# Substitutions in a nanobody against a fungal Arf GTPase activating protein

The target is a fungal Arf GTPase activating protein.

Target sequence: MSNKELTKQEITDVFKKLKAARRENKACFDCGAKNPTWSSVTFGVYLCLDCSAVHRNMGVHITFESNRSVVLDSWTVDQLRIMKVSGNANAAEWFRAHGTGNYKDAKAKYTSSAGVKYRVRIKRLCVGVS

Starting nanobody, numbered sequentially rather than by an antibody scheme: QVQLQESGGGLVQPGGSLRLSCAASGFTFSSFAMRWYRQAPGEEREFVAFIHSSGRLINYADSVKGRFTISRDNGKNTLYLQMNSLKPEDTAVYFCVAVFSIGTESWGQGTQVTVSS

Computed backbone of the complex, before any changes:
């Protein structure tokens, strides 16, 4: 397992590629606001500042430390692998396929069985990638 | 069940004003971002305005900036669109949209706005 931190240029290059490859990564996963600058590494999704703050305030321990600014924070290789194997499109397809389309509460969505299984799935996929 | 009911559409002269409302039920309104879209005959749906659940982040299409104001009242579960300085090109069916996540939305049935002299 590698937790090496990348240079700022390497981080910039990775996110440029991820966003160029998948247009869904250019909008906030929760609300669809354009040009998200934050993320949840726990679920591998891109978030606007306001939705990132909502995630931080959910009080769910599994997501507490995962919010990161795409632009301002440092990133390890493992964290970037999560973003590579997930991304907004893959996460959206997963939640849609597992019956989560009518959540009344964002916290309920991310703490649901579908949410827990997705976290496990993307971590397992990252091991396969390395 | 999620329900979104638009109202406030109608016929108005160029330069006039209208205020659209969208009554929401069947979900926790205060937890989700809301949008207005519009669709003119023979055209694809067009983004008009966005408001975050917090009310802090607001975005408009360039074509309506300075003329339209999106707002929400989380206590009344209602989304609003104040439309001022209306032009014939604003003629469309206007849809209220609740955003649960990217790719997962609920749409209202729409309300007709017609701007004609």
């Amino acid at each position: 397992m590698s937790n090496k931190e990348l240079t700022k240029q390497e981080i910039t290059d990775v996110f440029k590629k991820l966003k160029a490859a998948r247009r869904e990564n250019k909008a906030c996963f929760d609300c669809g606001a354009k040009n998200p600058t934050w993320s949840s590494v726990t679920f591998g999704v891109y978030l606007c500042l306001d939705c990132s703050a909502v995630h931080r305030n959910m009080g769910v321990h599994i997501t507490f430390e995962s919010n990161r600014s795409v632009v301002l924070d440092s990133w390890t290789v493992d964290q970037l692998r999560i973003m590579k194997v997930s991304g907004n499109a893959n996460a959206a397809e997963w939640f849609r396929a597992h019956g989560t389309g009518n959540y009344k509460d964002a916290k309920a969505k991310y703490t649901s069985s579908a949410g827990v299984k997705y976290r496990v799935r993307i971590k397992r996929l990252c091991v396969g990638v390395s | 069940q999620v329900q979104l009911q638009e109202s406030g559409g109608g016929l108005v002269q160029p330069g006039g004003s209208l205020r659209l409302s969208c009554a929401a039920s069947g979900f926790t309104f205060s937890s989700f971002a809301m949008r207005w879209y519009r669709q003119a005959p023979g055209e694809e749906r067009e983004f008009v305005a966005f408001i975050h659940s917090s009310g802090r982040l607001i975005n408009y299409a360039d074509s309506v900036k300075g003329r339209f104001t999106i707002s929400r009242d989380n206590g009344k579960n209602t989304l609003y669109l104040q439309m001022n300085s209306l032009k014939p090109e604003d003629t469309a069916v206007y849809f209220c949209v609740a955003v649960f996540s990217i790719g997962t939305e609920s749409w209202g049935q729409g309300t007709q706005v017609t701007v004609s002299s």

All structures and binding outcomes here were computed, not measured.

## Round 1: Val99 to Phe

Changing the nanobody's Val99 to Phe, in CDR3, was predicted to boost binding greatly. The starting design had no reliable placement, whereas Phe99 lay against the target's Asp30, Cys31 and Gly32. A broad ring probably covered this loop better than a short, branched side chain could. This variant became the parent, the design on which further substitutions were made.

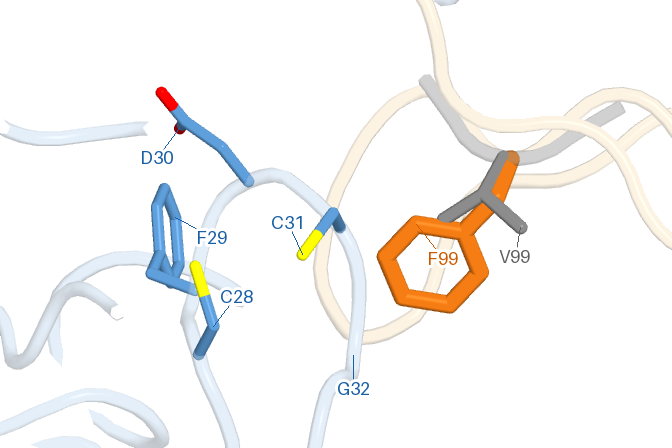
Val99 to Phe beside target residues Cys28 to Gly32, with the old side chain gray, the new one orange and the target blue. In every panel, a dashed line is a polar contact in that particular model; the text goes by what most predictions agree on, which may be fewer bonds.

## Round 2: Arg56 to Tyr and Ile102 to Thr

With Arg56 to Tyr in CDR2 and Ile102 to Thr in CDR3, predicted binding was much weaker. Arg56 had made no consistent contact, while Ile102 had touched the target's Cys28, Phe29 and Ala92 and formed a backbone hydrogen bond with Phe29. The variant could not be placed reliably, and this round alone could not separate the substitutions.

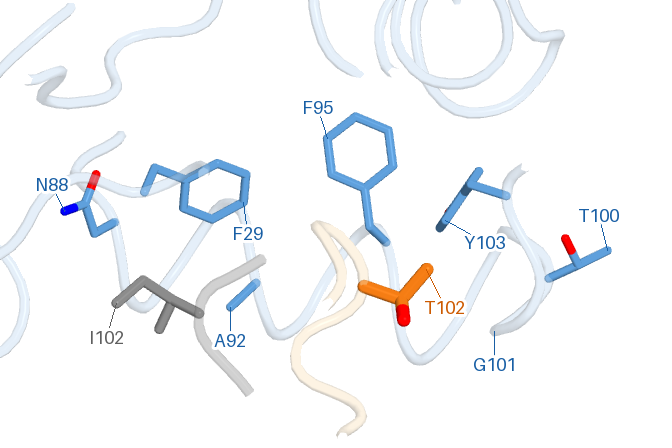
Ile102 to Thr, overlaid on the parent's pose, near target Phe29, Asn88, Ala92 and Phe95.

## Round 3: Ile102 to Thr

Ile102 to Thr alone was also computed to be highly unfavorable. Again no dependable pose emerged, so this substitution sufficed for a large predicted loss. Threonine is smaller and more polar than isoleucine, and probably suited the nonpolar surface of the target's Phe29 and Ala92 less well.

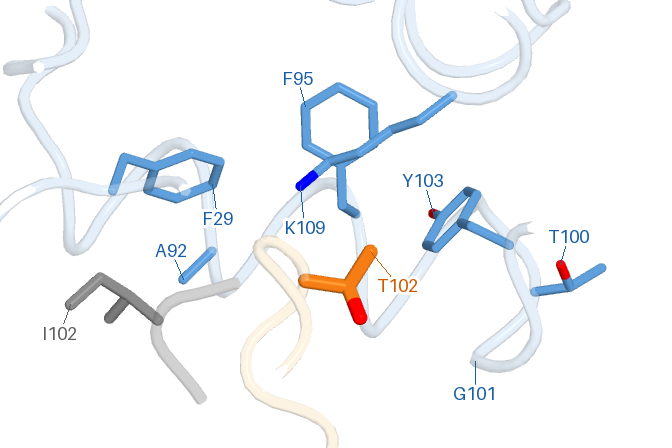
Ile102 to Thr, overlaid on the parent's pose, near target Phe29, Ala92 and Phe95.

## Round 4: Phe99 to Ile

Phe99 to Ile made the nanobody far less likely to bind, by the model. Of the ring's target partners, isoleucine kept only Cys31. The nanobody's Arg35 also lost its hydrogen bond to the Cys31 backbone, and Ile102 lost touch with target Cys28 and Ala92. Hydrophobicity alone was apparently insufficient at position 99.

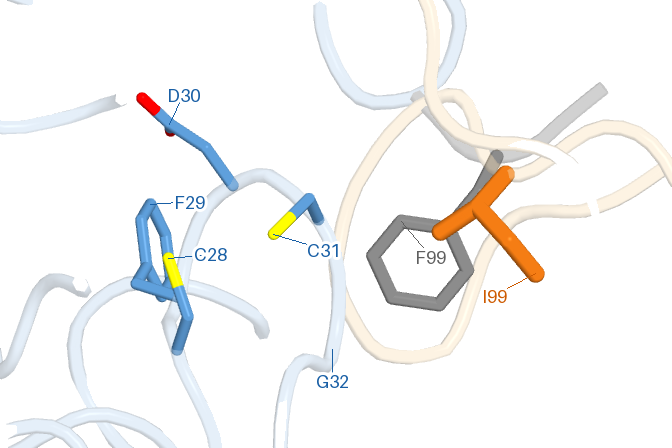
Phe99 to Ile beside target Asp30, Cys31 and Gly32.

## Round 5: Thr28 to Glu and Ile102 to Leu

Together, Thr28 to Glu in CDR1 and Ile102 to Leu were predicted to be very damaging. Thr28 had rested on the target's Lys104 and hydrogen-bonded to its backbone; glutamate only grazed it, despite the opposite charge. Leu102 kept its hold on target Phe29 but exchanged Cys28 and Ala92 for Glu24 and Asn88. The nanobody's Phe32 and Ser101 lost their packing against target Asp105 and Phe29, respectively. Either substitution, or both, could have been responsible.

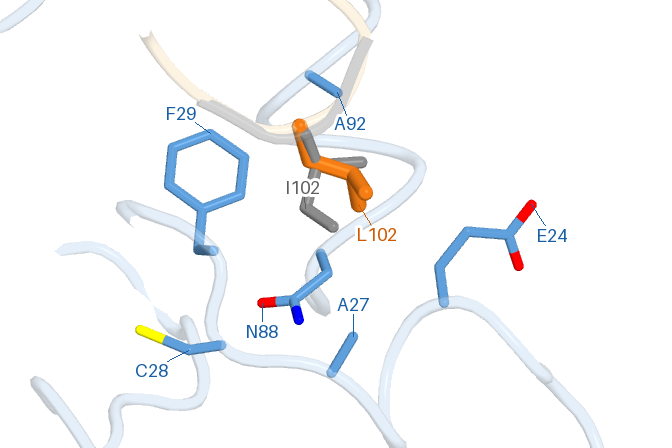
Ile102 to Leu among target Glu24, Cys28, Phe29, Asn88 and Ala92.

## Round 6: Ser101 to Lys

Ser101 to Lys, in CDR3, was predicted to diminish binding sharply. Serine had sat against the target's Phe29 and hydrogen-bonded to its helical Lys109, and the variant had no trustworthy pose. A long, positive side chain may have been crowded here, or repelled by Lys109.

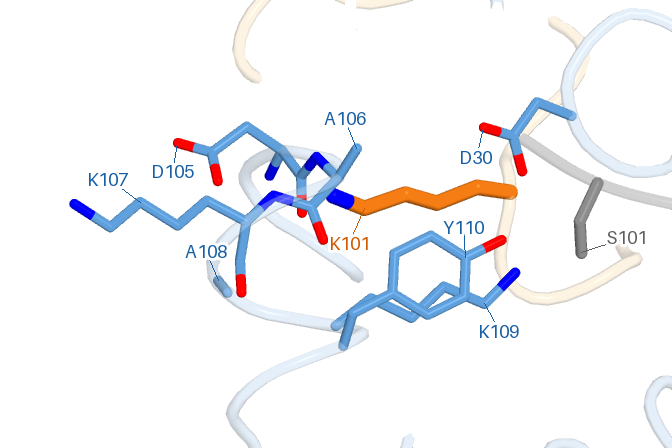
Ser101 to Lys, overlaid on the parent's pose, near target Asp30, Ala106 and Lys109.

## Round 7: Phe99 to Arg

Predicted binding was far weaker after Phe99 to Arg. The ring's packing against target Asp30, Cys31 and Gly32 gave way to an uncertain placement, although arginine could in principle pair with Asp30. With the valine and isoleucine results, this suggested a preference for a flat aromatic side chain.

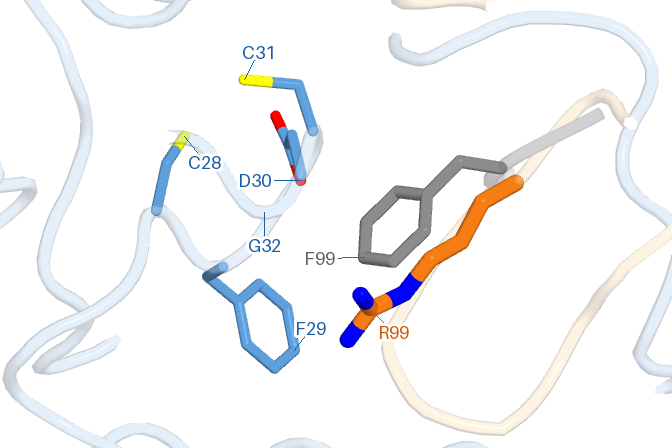
Phe99 to Arg beside target Asp30, Cys31 and Gly32.

## Round 8: His52 to Lys

His52 to Lys, in CDR2, was computed to be unfavorable. Histidine had nestled against the target's Cys31, Asp50 and Cys51. Lysine kept Cys31 and formed a salt bridge with Asp50, but left Cys51. The nanobody's Arg35 lost its bond to the Cys31 backbone, while Ile102 gained contact with target Ala27 and Asn88. The charge pair apparently did not make up for the compact ring's fit.

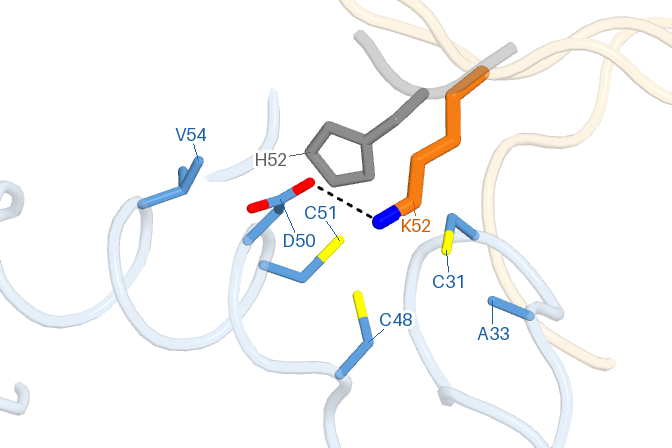
His52 to Lys near target Cys31, Asp50 and Cys51.

## Round 9: Thr28 to Tyr

Thr28 to Tyr was predicted to be tolerated, with little change either way. Tyrosine still leaned on the target's Lys104 but lacked threonine's hydrogen bonds to its backbone, while the nanobody's Arg35 gained one to the target's Gly32 backbone. The lost bonds therefore seemed dispensable when packing remained. The parent kept Thr28.

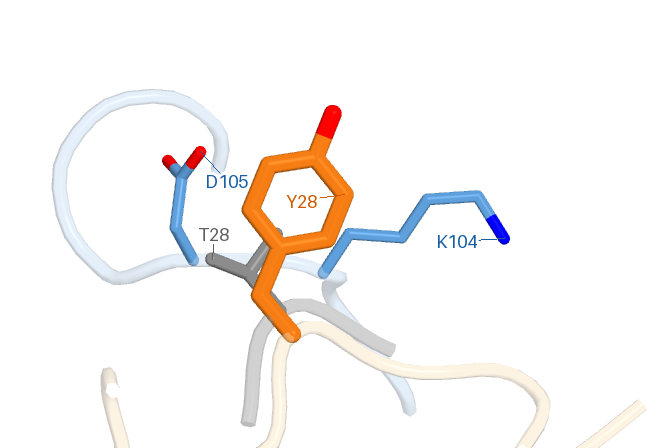
Thr28 to Tyr beside target Lys104 and Asp105.

## Round 10: Ser101 to Asn and Gly103 to Ser

The CDR3 pair Ser101 to Asn and Gly103 to Ser left the nanobody much less likely to bind, by the model. Ser101 had engaged the target's Phe29 and Lys109, and Gly103 had brushed its Arg96; the variant could not be positioned with confidence. Both substitutions added bulk, which may have crowded the loop, but neither was tested alone.

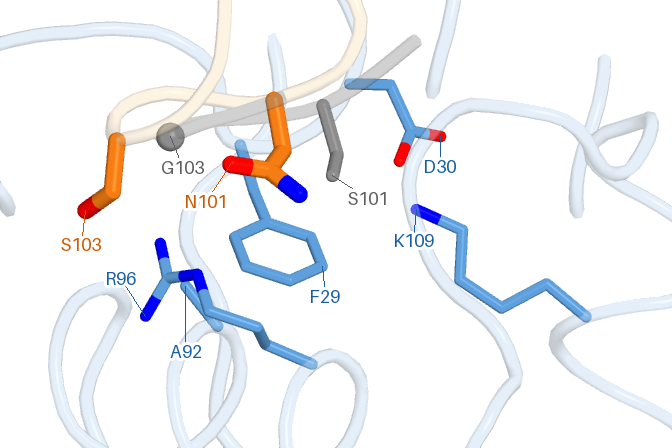
Ser101 to Asn and Gly103 to Ser near target Phe29, Arg96 and Lys109.

## Round 11: Thr104 to Asp

Thr104 to Asp, in CDR3, was predicted to be advantageous. Threonine had skimmed the target's Gly101, and aspartate only skimmed its Thr100. The nanobody's Arg35 gained a bond to the target's Gly32 backbone, but that had brought no net benefit in round 9. These contacts did not explain the gain, though attraction to the target's nearby Lys104 may have helped. This variant became the parent.

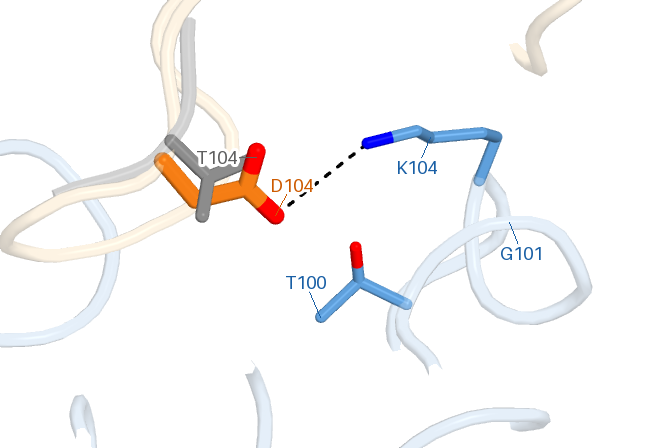
Thr104 to Asp near target Thr100, Gly101 and Lys104.

## Round 12: Phe100 to Leu

Phe100 to Leu, also in CDR3, was predicted to diminish binding. Phenylalanine had lightly touched the target's Asp30 and Lys109, whereas leucine reached only Asp30, and the nanobody's Ile102 lost contact with target Cys28. The ring may have helped by supporting the shape of CDR3.

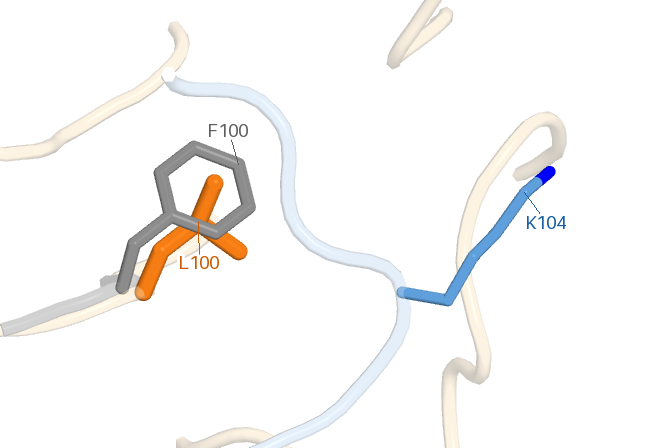
Phe100 to Leu near target Lys104.

## Round 13: Phe100 to Tyr

Predicted binding was essentially unchanged by Phe100 to Tyr. Tyrosine preserved the light contacts with target Asp30 and Lys109, although the nanobody's Arg35 lost its bond to target Gly32. Set beside leucine, this suggested that the ring mattered and an added hydroxyl did not. Phe100 stayed.

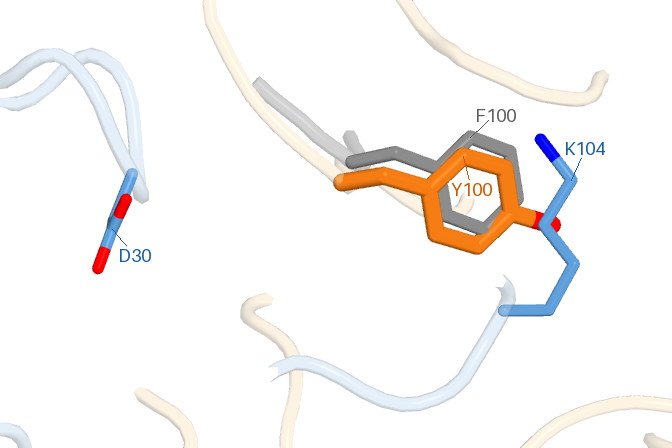
Phe100 to Tyr near target Asp30 and Lys104.

## Round 14: Leu57 to Thr

Leu57 to Thr, in CDR2, was computed to be about neutral. Leucine had made glancing contact with the target's Ala33 and Asp50, and threonine hydrogen-bonded to Asp50. An exposed hydrogen bond often gains little because it replaces bonds to water, which may have applied here. The parent was retained.

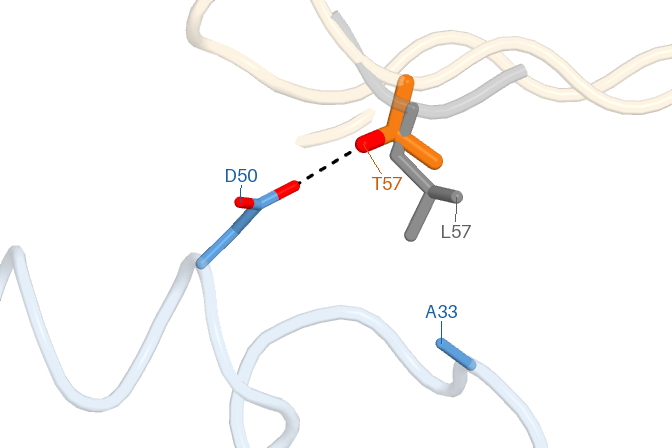
Leu57 to Thr near target Ala33 and Asp50.

## Round 15: Ser53 to Met and Leu57 to Lys

With Ser53 to Met and Leu57 to Lys, both in CDR2, predicted binding was stronger. Serine had lacked a stable contact, but the longer methionine reached the target's helical Cys51. Lysine kept leucine's faint contacts with target Ala33 and Asp50 and also brushed Cys48. Extra nonpolar packing, positive charge near Asp50, or both may have helped. The pair was carried into the new parent.

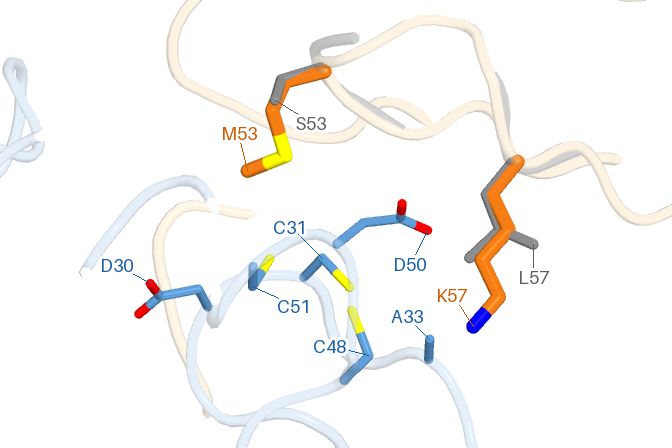
Ser53 to Met and Leu57 to Lys near target Ala33, Cys48, Asp50 and Cys51.

## Round 16: Ile102 to Thr

On this parent, Ile102 to Thr was computed to be unfavorable, though less severely than before. Threonine kept isoleucine's contacts with target Glu24, Phe29, Asn88 and Ala92, including the Phe29 backbone bond, but lost Cys28. The target's Lys104 also lost its packing with the nanobody's Val2 and Phe100 and its salt bridge with Asp104. The intervening substitutions may have helped preserve a pose, but isoleucine still appeared to fit better.

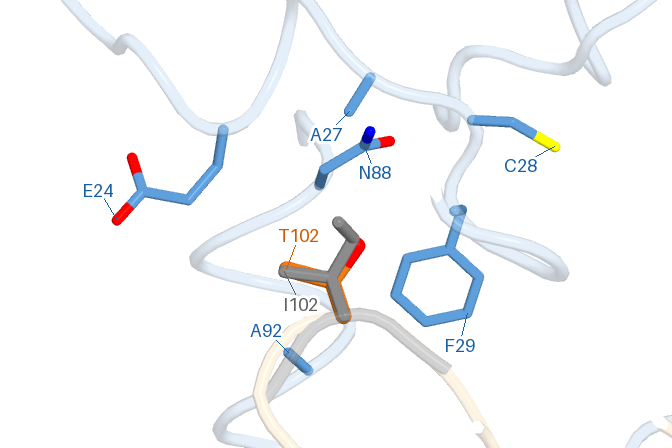
Ile102 to Thr among target Glu24, Cys28, Phe29, Asn88 and Ala92.

## What the predictions favor against this target

The best design came from round 15 and carried Val99 to Phe, Thr104 to Asp, Ser53 to Met and Leu57 to Lys. Its predicted binding was far stronger than the starting design's, with moderate confidence in the modelled interface.

Final sequence: QVQLQESGGGLVQPGGSLRLSCAASGFTFSSFAMRWYRQAPGEEREFVAFIHMSGRKINYADSVKGRFTISRDNGKNTLYLQMNSLKPEDTAVYFCVAFFSIGDESWGQGTQVTVSS

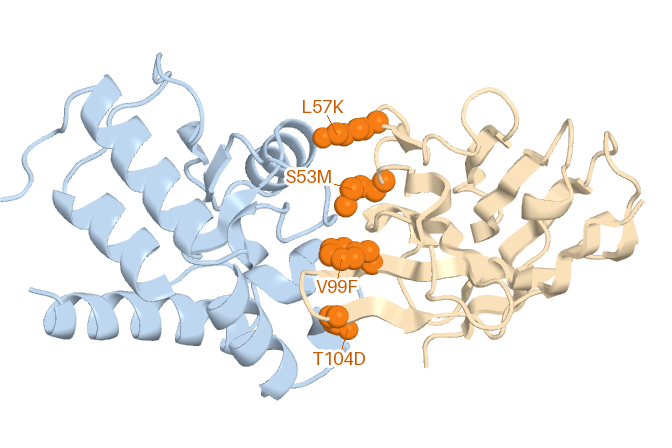
The whole final complex, with the target pale blue, the nanobody pale orange and the substituted side chains as orange spheres.

The predictions favored a nanobody that gripped the target's Cys28 to Gly32 loop with aromatic Phe99, nonpolar Ile102 and small, polar Ser101, while Arg35 bonded to the loop's backbone. Position 100 did best with a ring, either Phe or Tyr.

Around the target's Asp50 and Cys51, they favored compact His52 and the Met53 and Lys57 pair, with the nanobody's Arg56 forming a salt bridge to Asp50. The target's Lys104 was met by acidic Asp104 and by packing from the nanobody's Val2, Phe27, Phe32, Phe100 and position 28, where Thr or Tyr served.

The predictions argued against Val, Ile or Arg at nanobody position 99, Leu at 100, Lys at 52 or 101, and Thr at 102. Glu28 with Leu102, and Asn101 with Ser103, were unfavorable as pairs. Throughout, a new hydrogen bond or salt bridge was no guarantee of stronger predicted binding, and preserving the close fit to the target's loop appeared to matter more.